# Antibody variants against an HMA domain-containing protein

The target is an HMA domain-containing protein from Candidatus Schekmanbacteria.

Target sequence: METTLSVDGMSCMHCVNKVTKIISGFKSAKEVKVDLDKKEAKFNFDESAVDLNNIIGAIKKAGFEASKK

Starting antibody Fv, numbered sequentially along each chain: VH: QVQLVQSGAEVKKPGSSVKVSCKASGGSFSNYGISWVRQAPGQGLEWMGRIFPKYGTANYAQKFQGRVTITADKSTSTAYMELSSLRSEDTAVYYCAREGYVTTSRGYHFFLDVWGQGTAVTVSS VL: DIQMTQSPSSLSASVGDRVTITCRASQSIDSDLSWYQQKPGKAPKLLIYAASSLQSGVPSRFSGSGSGTDFTLTITSLQPEDFATYYCQQEYSDLFTFGQGTKVEIK

In silico complex, binder last:
């Protein structure tokens, strides 16, 4: 399943890298692309293996705002 | 080819400030971070901070927080580093360097791929 | 801050020798490590990024390895132009840090 999250609070490439590492830490998350200018994160994941809200929660815990677009 | 050209050597008194410039030519400026790294005589490299010109975002090493200000002017492709309240131990060569990067499936790797020639700053009474 | 400790602080070797320099991080930094060469009076030069990726234009006698906390720069056949100081640098944190440097002297 492909999804796009809105991600606010990213202010540089290092923030983008942090969000990318968080999403990629979920085993089923693949093809992760984080775009600073669009304030978006796109990726594929297995809905049976992970709850999207857990991914969103992890991003929020790191200090960003995140929601399903 | 991207080149970074820095302003000339400076001699400063204790308690004053110095502002060093770093002009980029021959390539993109705003899409890359610009780091500042200093080296005291006979010593190693010490990272001071960076700016992302496109976003105006700066980060500073804790040691320099409150004394260093890093800025950029996109219209002139120039980054600046200002260090205040100078002391003799701030005598060093100050380098600017571009933060290059490569994209991977797990994020980015960053590195300092293009360096300026260095600016010698001497702080003496 | 992530501290980077290099070993040795200096070494002397002969042309043709195999030279190994190590770098230890105070915490895991995955593979987020670069190596730089600096000759006297010159700016540093990037040799290796991402622990093991050779920068364009760098001779193949330079190689890097490691992940986590322990990293190695190897020069497999030391040349006269390799007299320099070598620095590791972590990019895992948005606050970069360098190792203290390793001076390589040619006998």
């Amino acid at each position: 399943m492909e999804t796009t999250l809105s991600v606010d609070g990213m202010s540089c490439m290092h923030c983008v890298n942090k969000v990318t590492k968080i999403i990629s830490g979920f085993k089923s998350a693949k093809e992760v692309k984080v775009d600073l200018d669009k304030k978006e994160a796109k990726f594929n994941f297995d809905e049976s293996a992970v709850d999207l809200n857990n991914i969103i929660g992890a991003i929020k815990k790191a200090g960003f705002e995140a929601s399903k677009k | 080819q991207v080149q970074l050209v820095q302003s000339g050597a400076e001699v400063k008194k204790p308690g004053s400030s110095v502002k060093v410039s770093c002009k980029a030519s021959g390539g993109s400026f705003s899409n890359y971070g610009i780091s500042w790294v200093r080296q005291a005589p006979g010593q190693g490299l010490e990272w001071m901070g960076r700016i992302f010109p496109k976003y105006g975002t700066a980060n500073y090493a804790q040691k320099f927080q409150g004394r260093v200000t890093i800025t950029a002017d996109k219209s002139t492709s120039t980054a600046y580093m200002e260090l205040s309240s100078l002391r003799s131990e701030d005598t060093a060569v100050y380098y600017c360097a571009r933060e290059g990067y490569v994209t991977t499936s797990r994020g980015y790797h960053f590195f300092l791929d293009v360096w300026g020639q260095g600016t010698a700053v001497t702080v003496s009474s | 801050d992530i501290q980077m400790t290099q070993s040795p602080s200096s070494l002397s070797a002969s042309v043709g020798d195999r030279v190994t320099i190590t770098c230890r991080a105070s915490q895991s930094i995955d593979s987020d490590l670069s190596w730089y060469q600096q000759k006297p009076g010159k700016a540093p030069k990037l040799l290796i990024y991402a622990a093991s990726s050779l920068q364009s234009g760098v001779p193949s006698r330079f190689s890097g390895s490691g992940s986590g906390t322990d990293f190695t720069l190897t020069i497999t056949s030391l040349q006269p132009e390799d007299f320099a100081t070598y620095y590791c640098q972590q990019e895992y944190s948005d606050l970069f840090t360098f190792g203290q440097g390793t001076k390589v002297e040619i006998k």

All structures and binding outcomes here are predictions, with no affinity measurements behind them.

## Mutant 1

Changing heavy-chain phenylalanine 52 to asparagine and phenylalanine 110 to glutamate is predicted to weaken binding. In the starting design, Phe52 in CDR-H2 rests against target Cys12, Met13 and His14, while Phe110 in CDR-H3 covers target Met13, His14 and Asn17. The mutant cannot be placed reliably, perhaps because polar side chains replace two rings that shield the same patch.

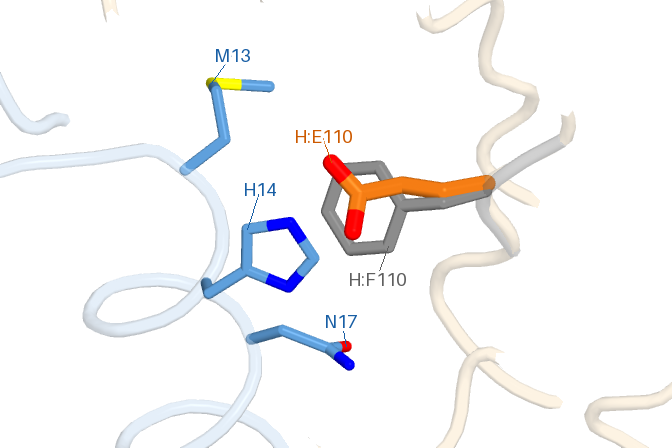
Heavy-chain phenylalanine 110 (gray) to glutamate (orange), overlaid on the earlier pose, with target Met13, His14 and Asn17 in blue. Each close-up shows one of several predicted models, with close polar atoms joined by dashes; a bond that most other predictions lack is treated as absent in the text.

## Mutant 2

Heavy-chain tyrosine 101 to glutamate, phenylalanine 110 to glutamate and aspartate 113 to leucine together weaken predicted binding. Both original rings touch target Met13, whereas Asp113, also in CDR-H3, has no stable target contact. Two carboxylates would probably make poor neighbours for a greasy methionine, though the new contacts are too uncertain to read.

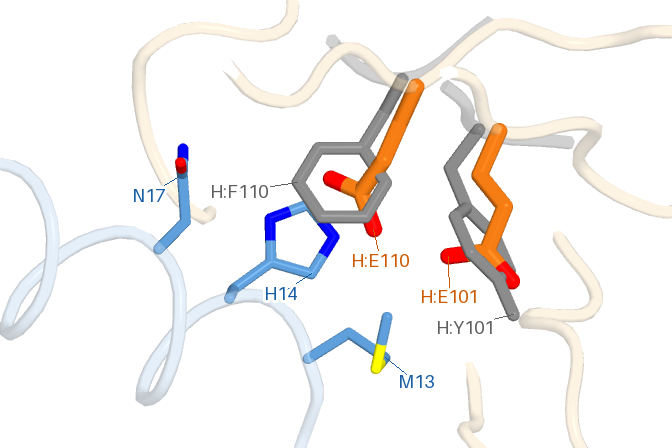
Heavy-chain phenylalanine 110 to glutamate and tyrosine 101 to glutamate, overlaid on the earlier pose near target Met13, His14 and Asn17.

## Mutant 3

With heavy-chain asparagine 59 to isoleucine and tyrosine 101 to isoleucine, binding is predicted to weaken. Asn59 in CDR-H2 has no lasting contact to lose, but Tyr101 lies against target Met13. No dependable pose emerges, so hydrophobicity alone may not replace the ring's reach and shape. The starting design remains the best design so far.

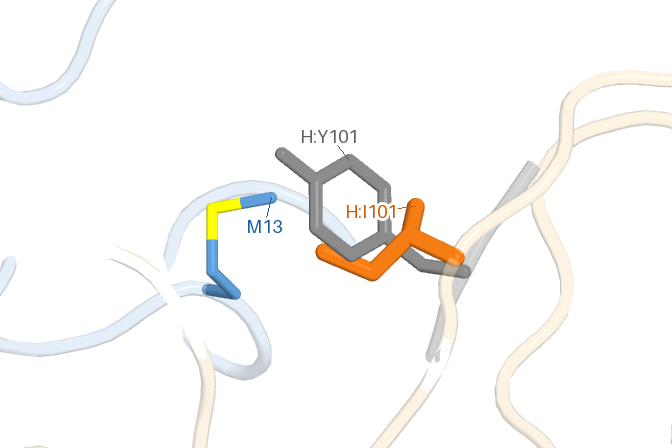
Heavy-chain tyrosine 101 to isoleucine, overlaid on the earlier pose beside target Met13.

## Mutant 4

Heavy-chain glycine 33 to glutamate and serine 105 to proline, with light-chain glutamate 91 to aspartate, are predicted to strengthen binding greatly. Gly33 in CDR-H1 has no steady contact, but Glu33 lies against target Met13 and hydrogen-bonds to its backbone and to target His14. A carboxylate plausibly suits this spot because the first turn of a helix exposes backbone NH groups.

In CDR-H3, Ser105 only grazes target Ser24, while Pro105 hydrogen-bonds to it through its own backbone. Light-chain position 91 makes no stable contact in either form. Heavy-chain Phe52 trades target His14 for Leu36, and heavy-chain Tyr55 and Thr57 add contacts with target Ser11. The three changes cannot be credited separately, and all are carried forward.

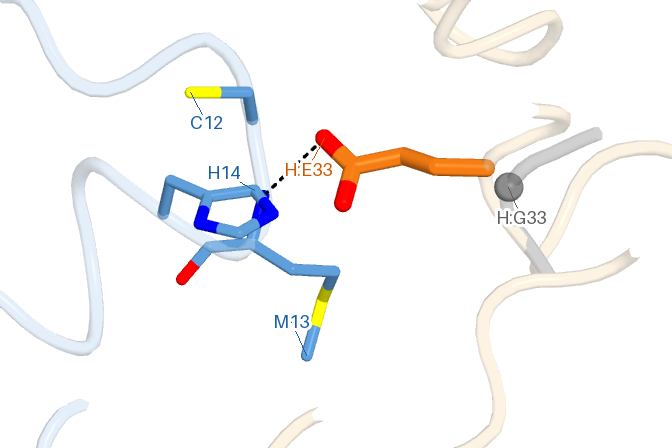
Heavy-chain glycine 33 to glutamate, with target Cys12, Met13 and His14.

## Mutant 5

This mutant combines heavy-chain lysine 54 to isoleucine and tyrosine 55 to arginine with light-chain tyrosine 92 to leucine, and is predicted to weaken binding sharply. Ile54 cannot keep the lysine's salt bridge from CDR-H2 to target Asp37. Arg55 forms its own bridge there and retains the tyrosine's packing against target Ser11 and Leu36, but heavy-chain Thr57 loses a hydrogen bond to Ser11. Light-chain position 92 just brushes target Lys21 either way. Moving the positive charge along by one residue may not make up for losing Lys54.

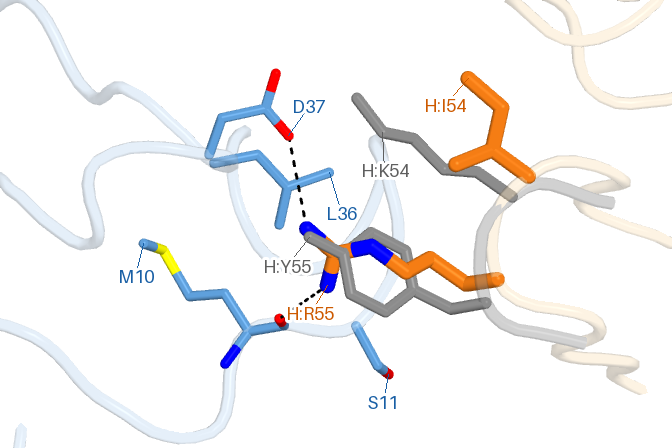
Heavy-chain tyrosine 55 to arginine and lysine 54 to isoleucine, with target Met10, Ser11, Leu36 and Asp37.

## Mutant 6

Heavy-chain lysine 54 to glutamine and phenylalanine 110 to leucine are predicted to weaken binding substantially. Glutamine lacks the charge that pairs with target Asp37, and leucine offers no flat face to target Met13, His14 and Asn17. Either loss could matter, and the mutant's placement is too uncertain to tell them apart.

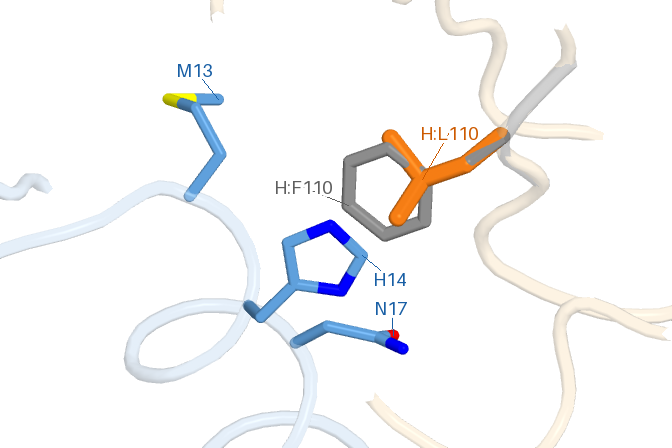
Heavy-chain phenylalanine 110 to leucine, overlaid on the earlier pose with target Met13, His14 and Asn17.

## Mutant 7

Changing heavy-chain tyrosine 108 to tryptophan and phenylalanine 110 to histidine greatly weakens predicted binding. Tyr108 in CDR-H3 sits against target Met13, Val16 and Asn17, sharing that helix with Phe110. Although both replacements are aromatic, the complex has no reliable arrangement. Tryptophan may be too bulky, or histidine too polar.

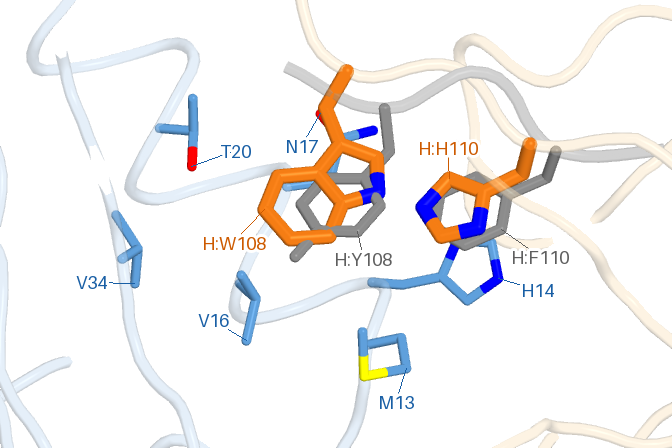
Heavy-chain tyrosine 108 to tryptophan and phenylalanine 110 to histidine, near target Met13, His14, Val16 and Asn17.

## Mutant 8

After heavy-chain glutamate 33 to tyrosine, tyrosine 55 to arginine and arginine 106 to lysine, binding is predicted to weaken markedly. In the best design so far, Glu33 bonds to target Met13 and His14, Tyr55 touches target Ser11 and Leu36, and Arg106 in CDR-H3 bonds to the backbone of target Ser24. The new contacts are unresolved. One possibility is that a large neutral ring fits poorly where the carboxylate meets the helix.

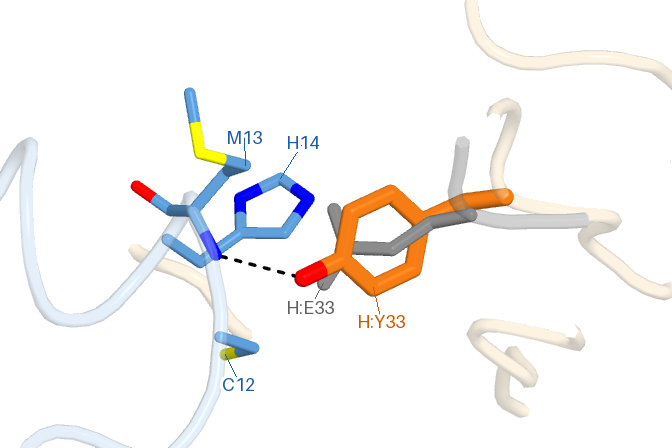
Heavy-chain glutamate 33 to tyrosine, with target Cys12, Met13 and His14.

## Mutant 9

Heavy-chain tyrosine 55 to arginine, paired with glycine 107 to glutamine, is predicted to strengthen binding. Arg55 gives up packing against target Ser11 but keeps Leu36, adding a salt bridge to Asp37 and a hydrogen bond to the Met10 backbone. Unlike in mutant 5, heavy-chain Lys54 is still present.

In CDR-H3, Gly107 only skims target Asn17 and Thr20, whereas the longer Gln107 leans on target Lys21. The heavy-chain Arg106 backbone gains a hydrogen bond to target Ser24, while heavy-chain Thr57 loses one to target Ser11. Either change could supply the gain, and both join the best design so far.

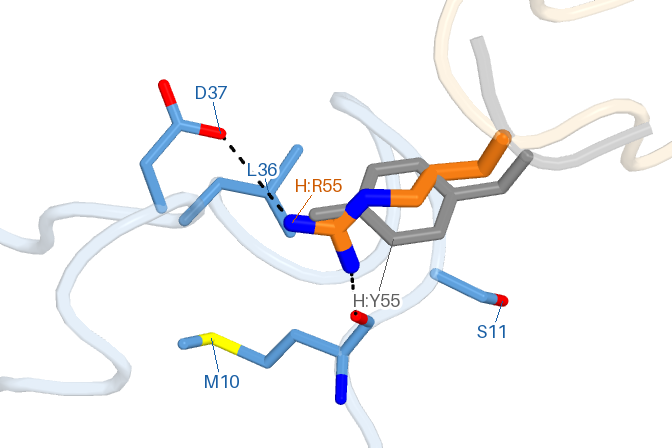
Heavy-chain tyrosine 55 to arginine, with target Met10, Ser11, Leu36 and Asp37.

## Mutant 10

Heavy-chain arginine 50 to lysine and tyrosine 108 to leucine weaken modelled binding. Arg50 in CDR-H2 both touches and hydrogen-bonds to target His14, and Lys50 does neither despite its equal charge. Leu108 keeps target Val16 and Asn17 but loses Met13. Contacts from heavy-chain Glu33 and Arg55 also thin out. The reach and flat guanidinium group of Arg50 may be what the target histidine needs.

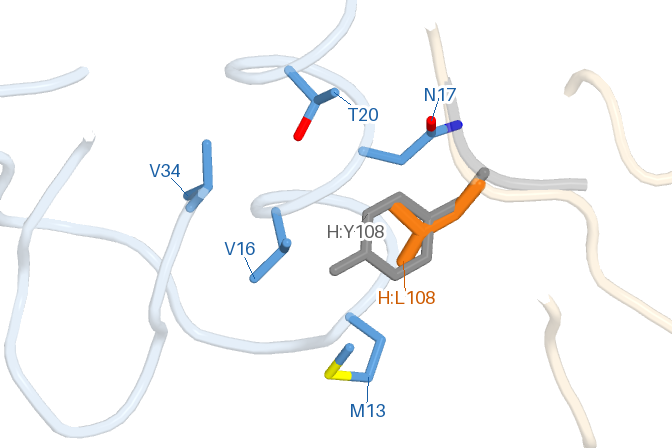
Heavy-chain tyrosine 108 to leucine, near target Met13, Val16 and Asn17.

## Mutant 11

Combining heavy-chain arginine 106 to leucine with light-chain phenylalanine 96 to isoleucine is predicted to weaken binding severely. Leu106 retains packing and its own backbone bond to target Ser24, but its side chain cannot donate a hydrogen bond to that residue's backbone. In CDR-L3, Ile96 loses the ring's contact with target His14. Heavy-chain Glu33 also stops packing against target Met13. Any of these losses might contribute.

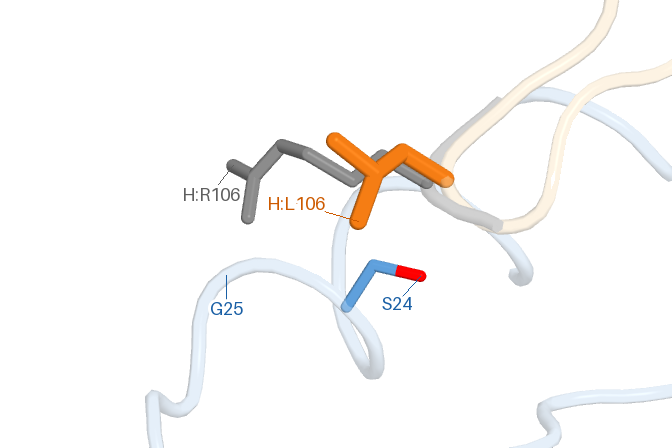
Heavy-chain arginine 106 to leucine, with target Ser24 and Gly25.

## Mutant 12

Heavy-chain lysine 54 to asparagine and glutamate 99 to threonine, plus light-chain phenylalanine 96 to histidine, are predicted to weaken binding greatly. Asn54 drops the salt bridge to target Asp37, and the short Thr99 in CDR-H3 drops a hydrogen bond to target His14. Light-chain Asp94 also loses touch with His14. His96 keeps its packing there and adds a hydrogen bond, apparently too little to compensate.

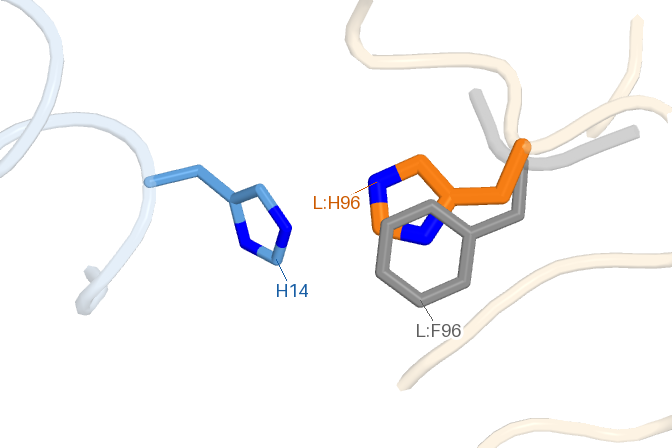
Light-chain phenylalanine 96 to histidine, beside target His14.

## Mutant 13

With heavy-chain arginine 55 to tyrosine and tyrosine 108 to valine, binding is predicted to strengthen. The restored Tyr55 rests against target Ser11 and Leu36, giving up the arginine's bonds to Met10 and Asp37. Val108 keeps its packing and backbone hydrogen bond with target Asn17 but no longer reaches Met13 or Val16.

Heavy-chain Pro105 gains contact with target Glu31. Meanwhile, heavy-chain Glu33 and Phe52 stop packing against target Met13, and Glu33 loses its bond to target His14. These contacts, mostly losses, do not explain the improvement. Both changes are carried forward.

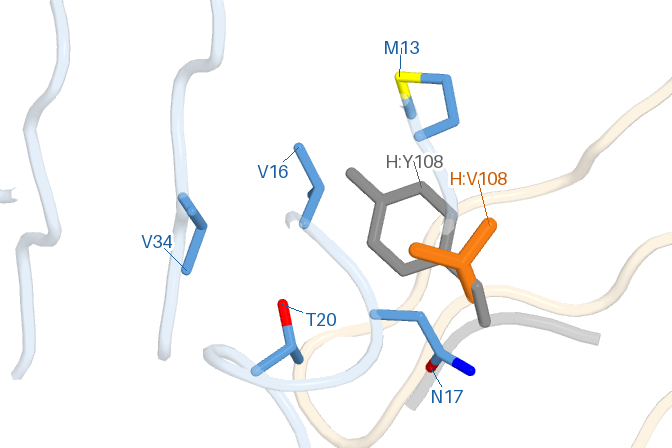
Heavy-chain tyrosine 108 to valine, near target Met13, Val16 and Asn17.

## Mutant 14

Heavy-chain phenylalanine 52 to asparagine and phenylalanine 110 to glutamate, now made in the updated design, are predicted to weaken binding sharply. Here Phe52 contacts target Ser11, Cys12 and Leu36, and Phe110 still spans target Met13, His14 and Asn17. As in mutant 1, no trustworthy pose results, suggesting that gains elsewhere do not make this pair of rings dispensable.

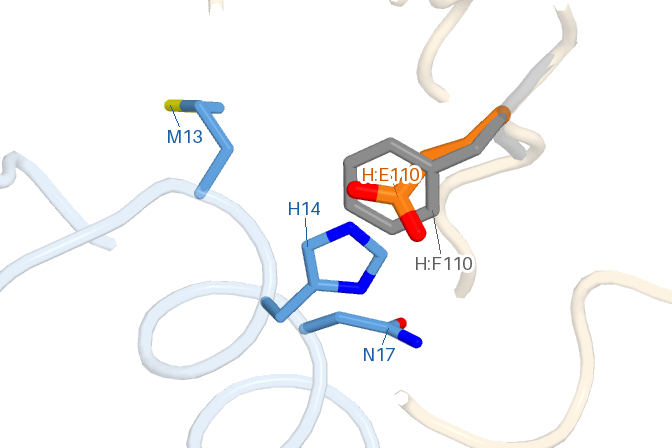
Heavy-chain phenylalanine 110 to glutamate, overlaid on the earlier pose with target Met13, His14 and Asn17.

## Mutant 15

Changing heavy-chain phenylalanine 52 to proline, arginine 106 to isoleucine and phenylalanine 110 to glutamine greatly weakens predicted binding. The same two rings go, along with the arginine whose backbone bonds to target Ser24, and the binding geometry becomes uncertain. Since glutamine is neutral, lost aromatic packing is a more general explanation than unwanted charge at position 110.

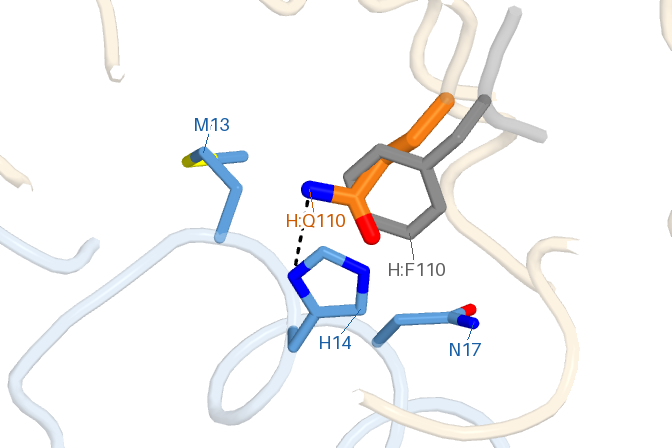
Heavy-chain phenylalanine 110 to glutamine, with target Met13, His14 and Asn17.

## Mutant 16

Heavy-chain glutamate 33 to aspartate and valine 108 to tyrosine are predicted to weaken binding. Asp33, one methylene shorter, loses the bond to the target Met13 backbone and only grazes Cys12, Met13 and His14. Tyr108 regains target Met13 and Val16, and heavy-chain Arg106 regains packing against target Ser24, while heavy-chain Pro105 loses target Glu31. The acid's reach may matter more than the recovered packing, though the tyrosine could itself be a cost. Neither change is kept.

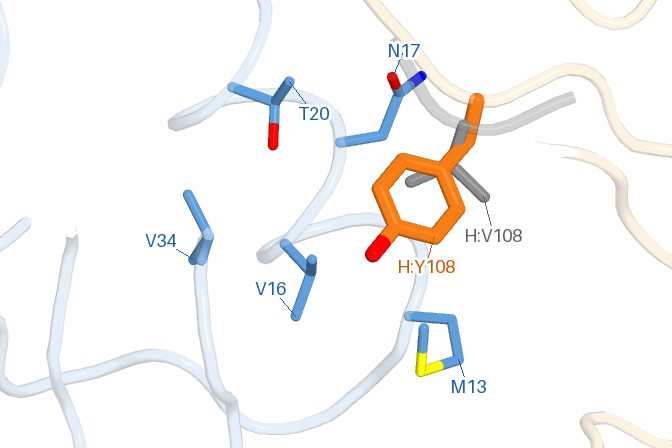
Heavy-chain valine 108 to tyrosine, near target Met13, Val16 and Asn17.

## The final design and what the target wants

The best design overall is mutant 13: VH: QVQLVQSGAEVKKPGSSVKVSCKASGGSFSNYEISWVRQAPGQGLEWMGRIFPKYGTANYAQKFQGRVTITADKSTSTAYMELSSLRSEDTAVYYCAREGYVTTPRQVHFFLDVWGQGTAVTVSS VL: DIQMTQSPSSLSASVGDRVTITCRASQSIDSDLSWYQQKPGKAPKLLIYAASSLQSGVPSRFSGSGSGTDFTLTITSLQPEDFATYYCQQDYSDLFTFGQGTKVEIK

It carries heavy-chain glycine 33 to glutamate, serine 105 to proline, glycine 107 to glutamine and tyrosine 108 to valine, plus light-chain glutamate 91 to aspartate. Its interface is modelled with confidence, and it is predicted to bind far more strongly than the starting design.

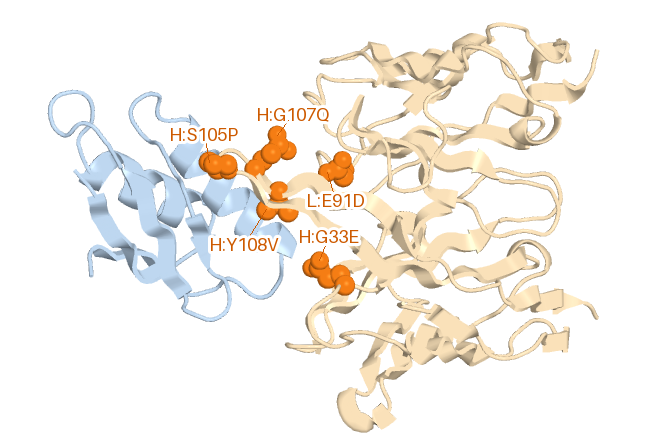
The final complex, with the target pale blue, the binder pale orange and side chains that differ from the start as orange spheres.

Every mutant combines changes, so preferences at single positions are inferences. Around target Met13 and His14, the predictions favor aromatic rings at heavy-chain Tyr101 and Phe110 and light-chain Phe96, together with long hydrogen-bonding side chains at heavy-chain Glu33, Arg50 and Glu99. On the neighbouring loops, they favor heavy-chain Phe52 and Tyr55 against target Ser11 and Leu36, and a positive heavy-chain Lys54 facing target Asp37. Arginine also appears tolerable at position 55.

Farther along the helix, the favored design meets target Asn17 and Ser24 with the backbones of heavy-chain Val108 and Arg106, and target Lys21 with heavy-chain Gln107 and light-chain Asp32. Heavy-chain position 108 needs no ring. The predictions argue against replacing the central phenylalanines, neutralizing Lys54, making Arg106 hydrophobic, or shortening Glu33 or Arg50 even when the charge is preserved.